# Designing a minibinder against a bacteriocin immunity protein

The target was a bacteriocin immunity protein from Lactobacillaceae, or possibly one domain of it.

Target sequence: MSKETDQANVTALLKAISTAFQDPQVQGDADLSALLVKNSKRLSASGDYHKAAADLNQGLRYWGMAHLHGPKVLNDLYQATIDGTRGRAYQRQPTGFDN

Starting binder, 88 residues: SPFSEEEIEDFKRRAAKLVDVVAEKYGLTPKSKDLEVHVMKSKEGPLLSPQVVYYDKDGREVPVFFKLLLGKDKILVYQLNGDEILVN

Computed backbone of the complex, before any changes:
Amino acid sequence: MSKETDQANVTALLKAISTAFQDPQVQGDADLSALLVKNSKRLSASGDYHKAAADLNQGLRYWGMAHLHGPKVLNDLYQATIDGTRGRAYQRQPTGFDN
Amino acid sequence: SPFSEEEIEDFKRRAAKLVDVVAEKYGLTPKSKDLEVHVMKSKEGPLLSPQVVYYDKDGREVPVFFKLLLGKDKILVYQLNGDEILVN
Repeated sequence: MSKETDQANVTALLKAISTAFQDPQVQGDADLSALLVKNSKRLSASGDYHKAAADLNQGLRYWGMAHLHGPKVLNDLYQATIDGTRGRAYQRQPTGFDN
Repeated sequence: SPFSEEEIEDFKRRAAKLVDVVAEKYGLTPKSKDLEVHVMKSKEGPLLSPQVVYYDKDGREVPVFFKLLLGKDKILVYQLNGDEILVN
């Protein structure tokens, strides 16, 4: 397992968390805020990308089930928990939806 | 439960069809079509909101939520952030 790849994945996910946390709707949601802070601290302390990504992925899906609307930034954060690739993790990927 | 058994079963039938509509219209592949339906509390009231995770053409996971508010007839098909996915 490459140390450089793991560190890049951690850095990318921390950036995605930081970007999402700048959204006022995220700041105003106690559950989202707690989920992001917990995993930002985990990443910063241990560098365990996979554990943080898995917890964020599950937490975001549960949050989506309980909320009718949410901030757009959550889509990008969700992708950062599954892509693992630099660059692509921070761009909204088109899904082909006509919104 | 604020939803009757009939309402939940009707929702499951209608949502299952929409799962296929989304897959066909957008070229997505459902990871699983199983709908686990639970009554969720939301700020807008009691809510049914099962999810299906799809793979897109690039292999990315796309969660899609099929939502019915108590007292409404229309199933809302939403992305994680609440943007509507057009199905008609």

The site ran from target L60 to R86, covering two helical stretches, the H67–P71 loop between them and a following loop. The binder faced it mainly with strands and loops. All structures and binding outcomes here were computed, and none was measured. Each design was built from, and compared with, the best so far, called the reference. Edits always name binder residues.

## K41L + R60L + E84N

K41L + R60L + E84N was predicted to bind far worse than the start. Binder positions 41 and 60 only grazed the target before and after, while loop residue 84 lost its backbone hydrogen bond to target N99. Binder E61 and Q79 also lost hydrogen bonds. No single edit could be blamed.

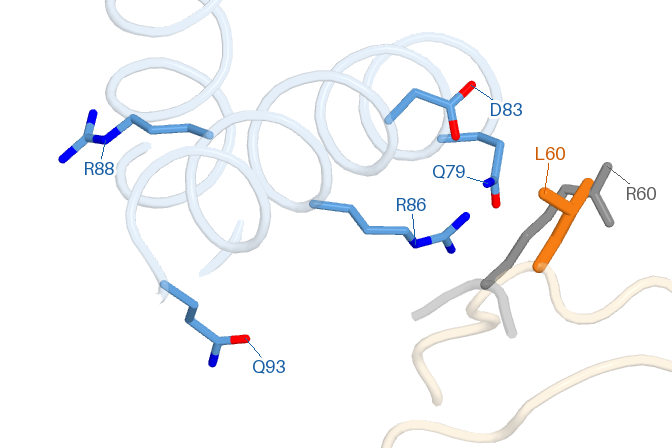
R60L near target Q79, D83, R86, R88 and Q93, with the old side chain gray, the new one orange and target residues blue. Each close-up shows one of several predicted models, with close polar atoms joined by dashes; the text follows the consensus of the predictions, so the two can differ.

## F65Y

F65Y was expected to help, and it became the reference. On strand 3, tyrosine kept phenylalanine's contacts with target G64 and M65 and added a hydrogen bond to the backbone of target R61. The hydroxyl probably supplied a polar anchor without sacrificing the ring's fit. The binder also repositioned, with its Y26 and L28 leaving target F97.

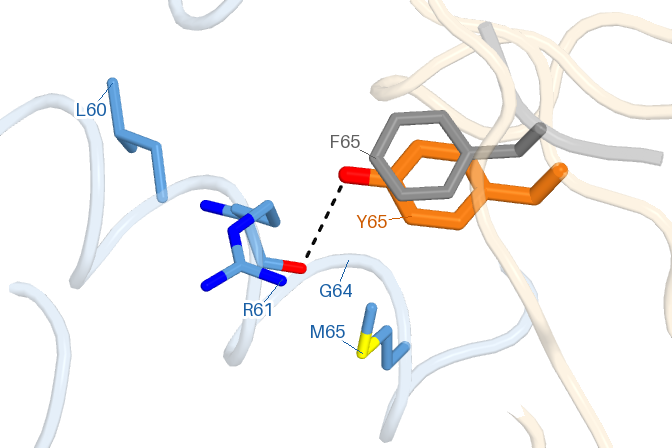
F65Y with target L60, R61, G64 and M65.

## E61R

E61R was expected to hurt badly. On strand 3, arginine retained the backbone hydrogen bond to target Q79 and the contact with target I82, but lost glutamate's salt bridge to target R86. Placing a positive charge near that arginine plausibly added repulsion.

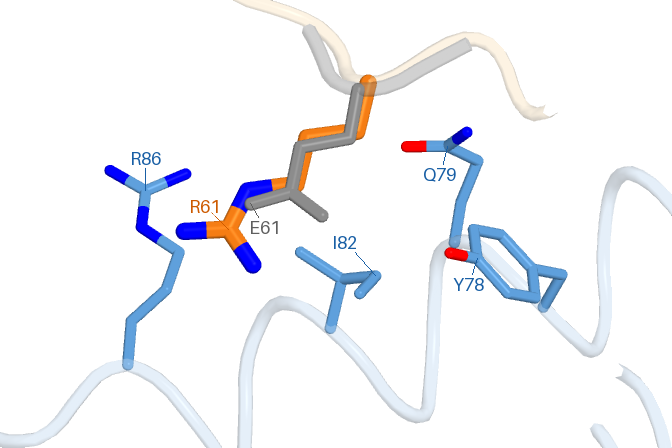
E61R with target Y78, Q79, I82 and R86.

## N81Q

With N81Q, the design was predicted to bind much worse. This loop asparagine had lain against target K72 and N75, sharing a backbone-to-backbone hydrogen bond with target G70. Glutamine still bonded to G70 and made a backbone bond to N75, but rested against G70 and L74 instead. Its extra methylene may have disturbed a close fit.

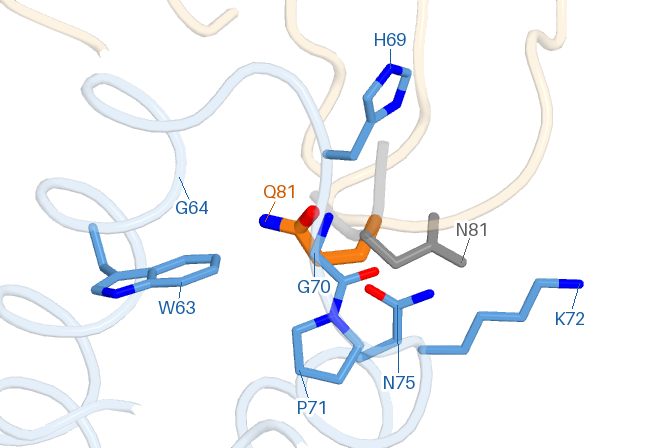
N81Q with target G70, P71, K72 and N75.

## K67F

K67F was predicted to bind better and was carried forward. The strand 3 lysine had hydrogen-bonded to the backbone of target G64 and H67 and touched target L68. Phenylalanine gave up those bonds and lay against both M65 and L68, suggesting that this greasy patch suited a ring better than a flexible, charged chain. Binder H38 also gained contact with target M65.

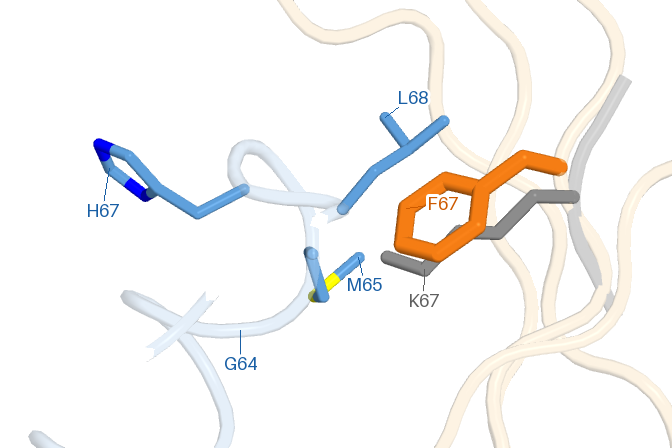
K67F with target G64, M65, H67 and L68.

## L80F

A far weaker binder was predicted for L80F. Both side chains at this loop position nestled among target L60, L74 and Y78, so the local contacts did not explain the drop. Binder E61 lost its hydrogen bonds to target Y78 and Q79, perhaps because the larger ring displaced its surroundings.

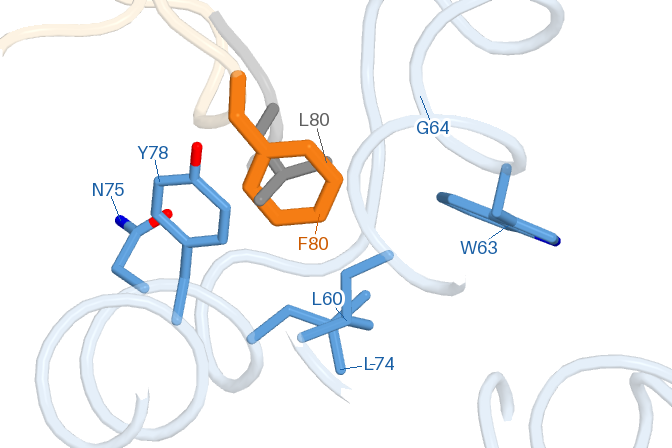
L80F with target L60, L74, N75 and Y78.

## F67L

F67L was expected to hurt severely. Leucine hardly reached target M65 and L68, which phenylalanine had covered, and the binder settled differently on the target. Hydrophobicity alone was apparently insufficient here without the ring's reach and breadth.

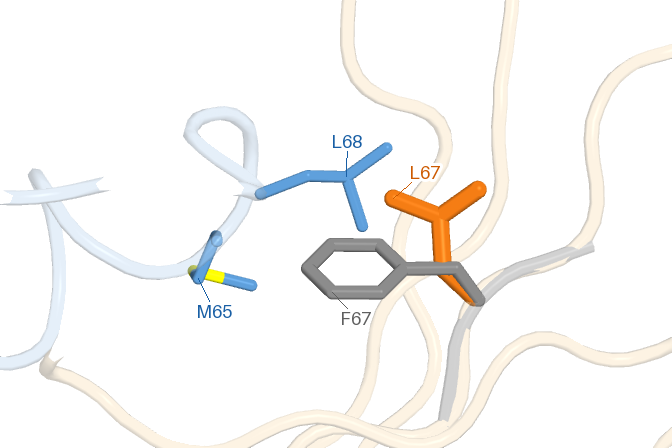
F67L with target M65 and L68, the old binder laid onto the new pose.

## E61R + Q79F + L80V

E61R + Q79F + L80V was predicted to bind far worse. The complex could not be modelled reliably, leaving the new contacts unknown. The edits removed binder E61's hydrogen bond to target Y78, replaced the strand 4 glutamine bonded to target N75, and shortened the leucine beside target L60 and L74. E61R had fared badly alone, but its share here was unclear.

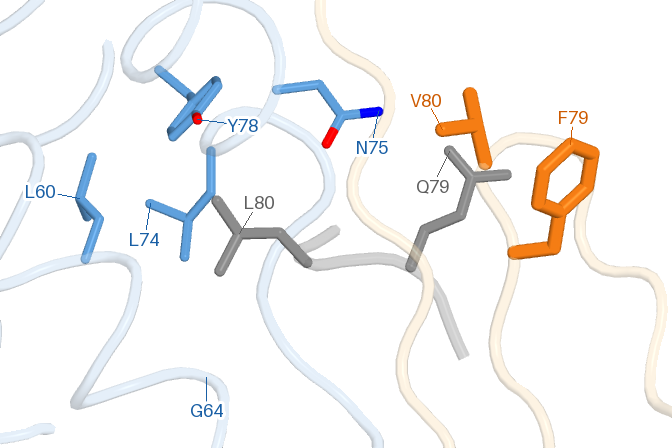
L80V and Q79F near target L60, L74, N75 and Y78, the variant laid onto the earlier design's pose.

## K72G

K72G left predicted binding about the same, and the reference stood. Neither lysine nor glycine in this binder loop made lasting contact with the target, so there was probably little to lose.

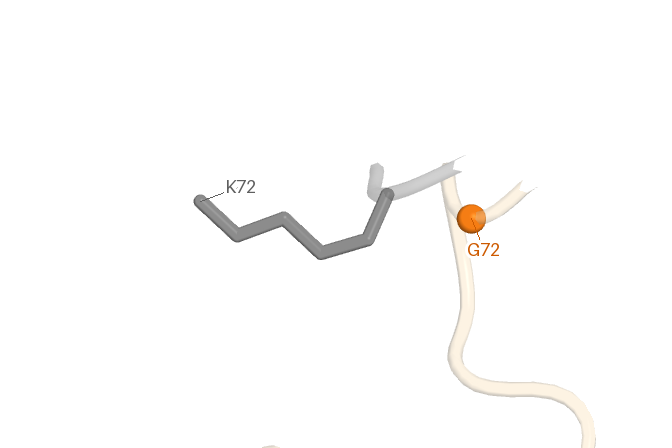
K72G, with no target residue close enough to be drawn.

## Q51M

Q51M was expected to make little difference and was not kept. On strand 2, methionine leaned against target R61 as glutamine had. The two side chains are similar in length, which may have made them interchangeable for this contact.

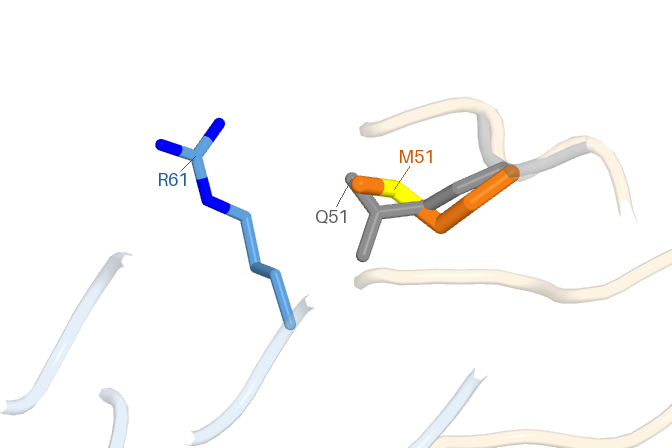
Q51M with target R61.

## S49Y

S49Y was predicted to bind much worse, and no trustworthy placement of the binder emerged. The strand 2 serine had sat against target M65 and hydrogen-bonded to its backbone. Tyrosine carries its hydroxyl much farther out, on a ring that probably could not fit so close to the helix.

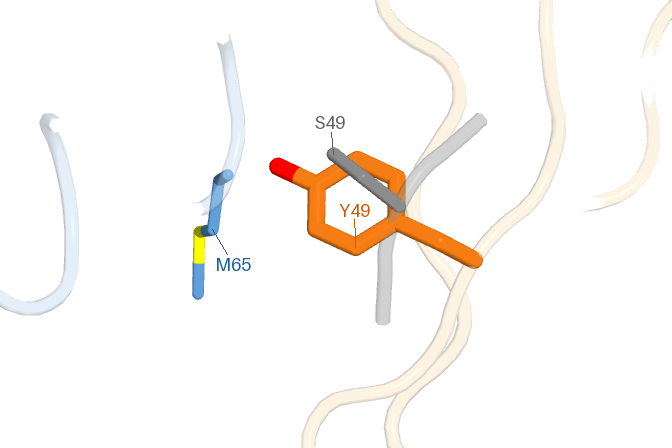
S49Y with target M65.

## R60T + Y78I + D83A

Together, R60T + Y78I + D83A were expected to hurt greatly. In the reference, binder R60 touched target Q79, binder Y78 covered target L68 and H69, and binder D83 formed a salt bridge with target K72. The edits shrank all three side chains and removed both charges, but the resulting complex was too uncertain to show which change mattered.

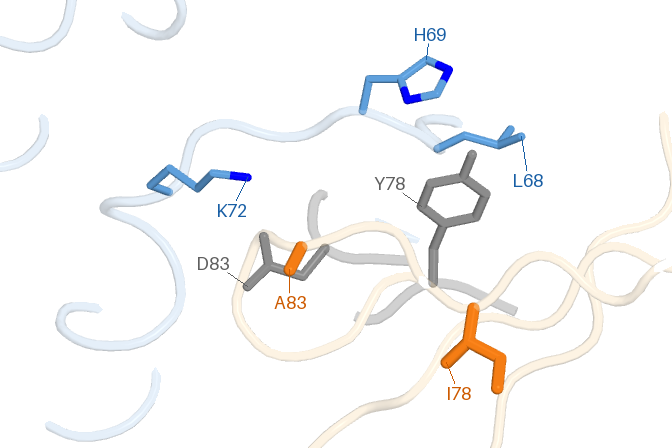
Y78I and D83A near target L68, H69 and K72, the variant laid onto the earlier design's pose.

## P50A + Q51N + I75V

P50A + Q51N + I75V was predicted to bind better and became the reference. On strand 2, the shorter N51 hydrogen-bonded to target R61, where glutamine had only touched, and A50 brushed target M65. Binder position 75 stayed off the interface. Binder V53 and Y65 also closed onto R61. A snugger fit around that arginine may explain the gain, although no edit was tested alone.

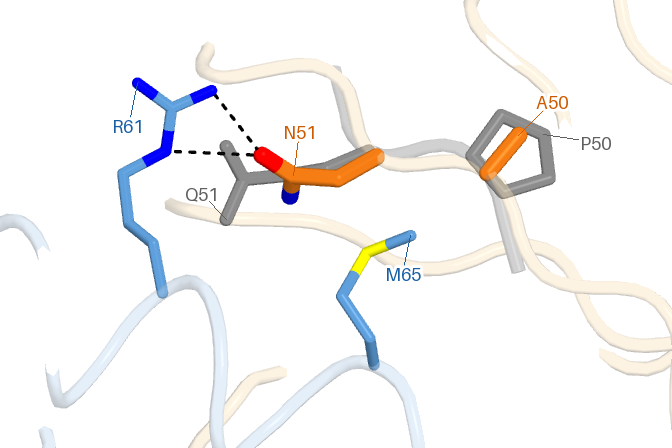
Q51N and P50A with target R61 and M65.

## S42V + G82T + D83E

The loop edits S42V + G82T + D83E were expected to hurt considerably. Binder V42 gained firmer contact with target A66, and T82 pressed against target G70, P71 and K72 while hydrogen-bonding to N75. However, binder E83 lost aspartate's salt bridge to target K72. The binder moved, parting its M40 from target M65 and its Y78 from target L68. The new contacts apparently did not repay these losses.

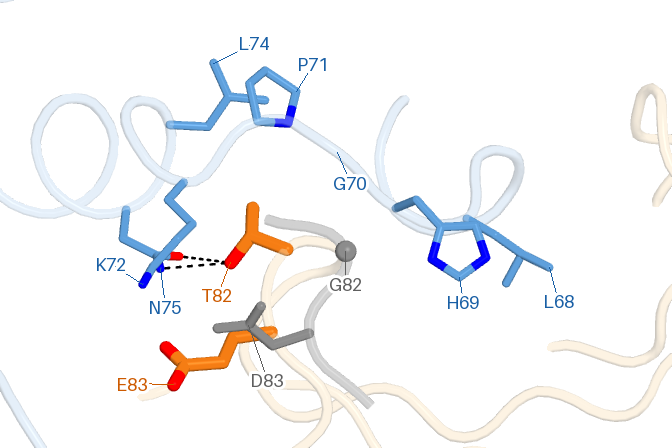
G82T and D83E with target G70, P71, K72 and N75.

## H38Y + E61L + Y78S

For H38Y + E61L + Y78S, binding was predicted to be far worse. On strand 1, Y38 kept histidine's contact with target M65. Binder L61 lost the hydrogen bond and contact with target Y78, while S78 on strand 4 left target H69 and scarcely reached L68. Either loss could have contributed.

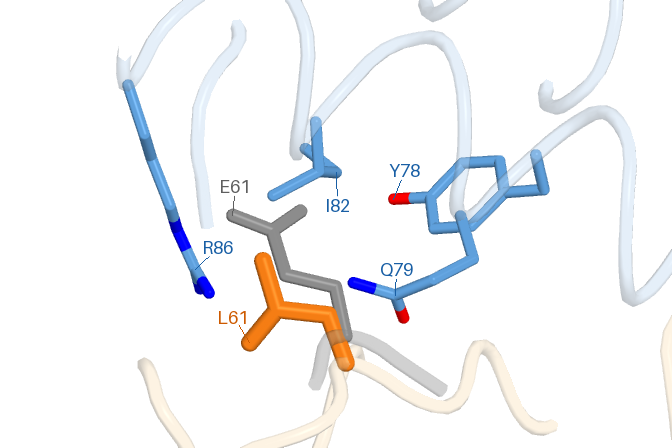
E61L with target Y78, Q79, I82 and R86.

## H38W + S42F + N51E

H38W + S42F + N51E was predicted to bind much worse. Binder W38 still met target M65, F42 spread across target A66, H67 and L68, and E51 formed a salt bridge with target R61. Yet binder V53 and Y65 lost contact with R61, and binder Q79 lost its hydrogen bond to target N75. The bulkier side chains may have disturbed the neighbouring fit.

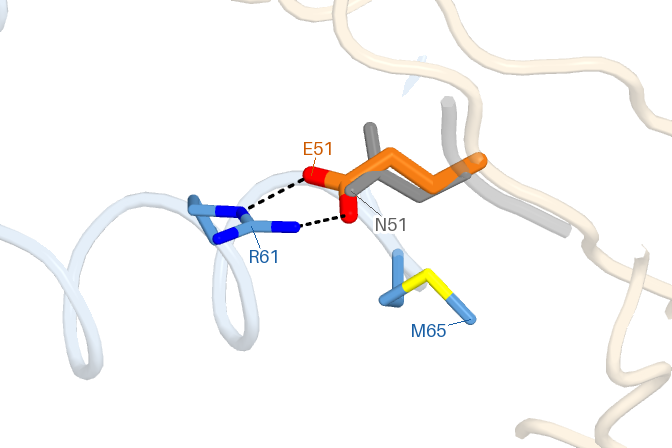
N51E with target R61 and M65.

## The final design

The best design carried P50A + Q51N + F65Y + K67F + I75V. It was predicted to bind far better than the start, with a confidently modelled interface.

Final sequence: SPFSEEEIEDFKRRAAKLVDVVAEKYGLTPKSKDLEVHVMKSKEGPLLSANVVYYDKDGREVPVYFFLLLGKDKVLVYQLNGDEILVN

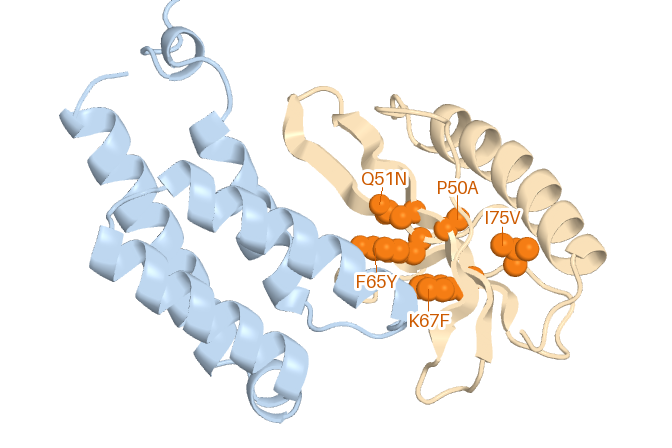
The whole final complex, with the target pale blue, the binder pale orange and side chains differing from the start as orange spheres.

## What this target wants

Around target R61, M65 and L68, the predictions favored aromatic rings at binder positions 65 and 67: tyrosine to reach the R61 backbone, and phenylalanine to cover the hydrophobic patch. They also favored small S49 against target M65 and, as part of a combined edit, N51 bonded to target R61.

Across the rest of the site, they favored keeping binder L80 among target L60, L74 and Y78, binder N81 beside target K72 and N75, and binder E61 near target Y78 and Q79. Evidence came only from combined edits for keeping binder Y78 over target L68 and H69, binder Q79 bonded to target N75, and binder D83 paired with target K72.

The predictions argued against larger side chains at binder positions 49, 80 and 81, leucine at 67 and a positive charge at 61. New contacts did not bring better predicted binding in the combined edits that also disrupted the existing fit.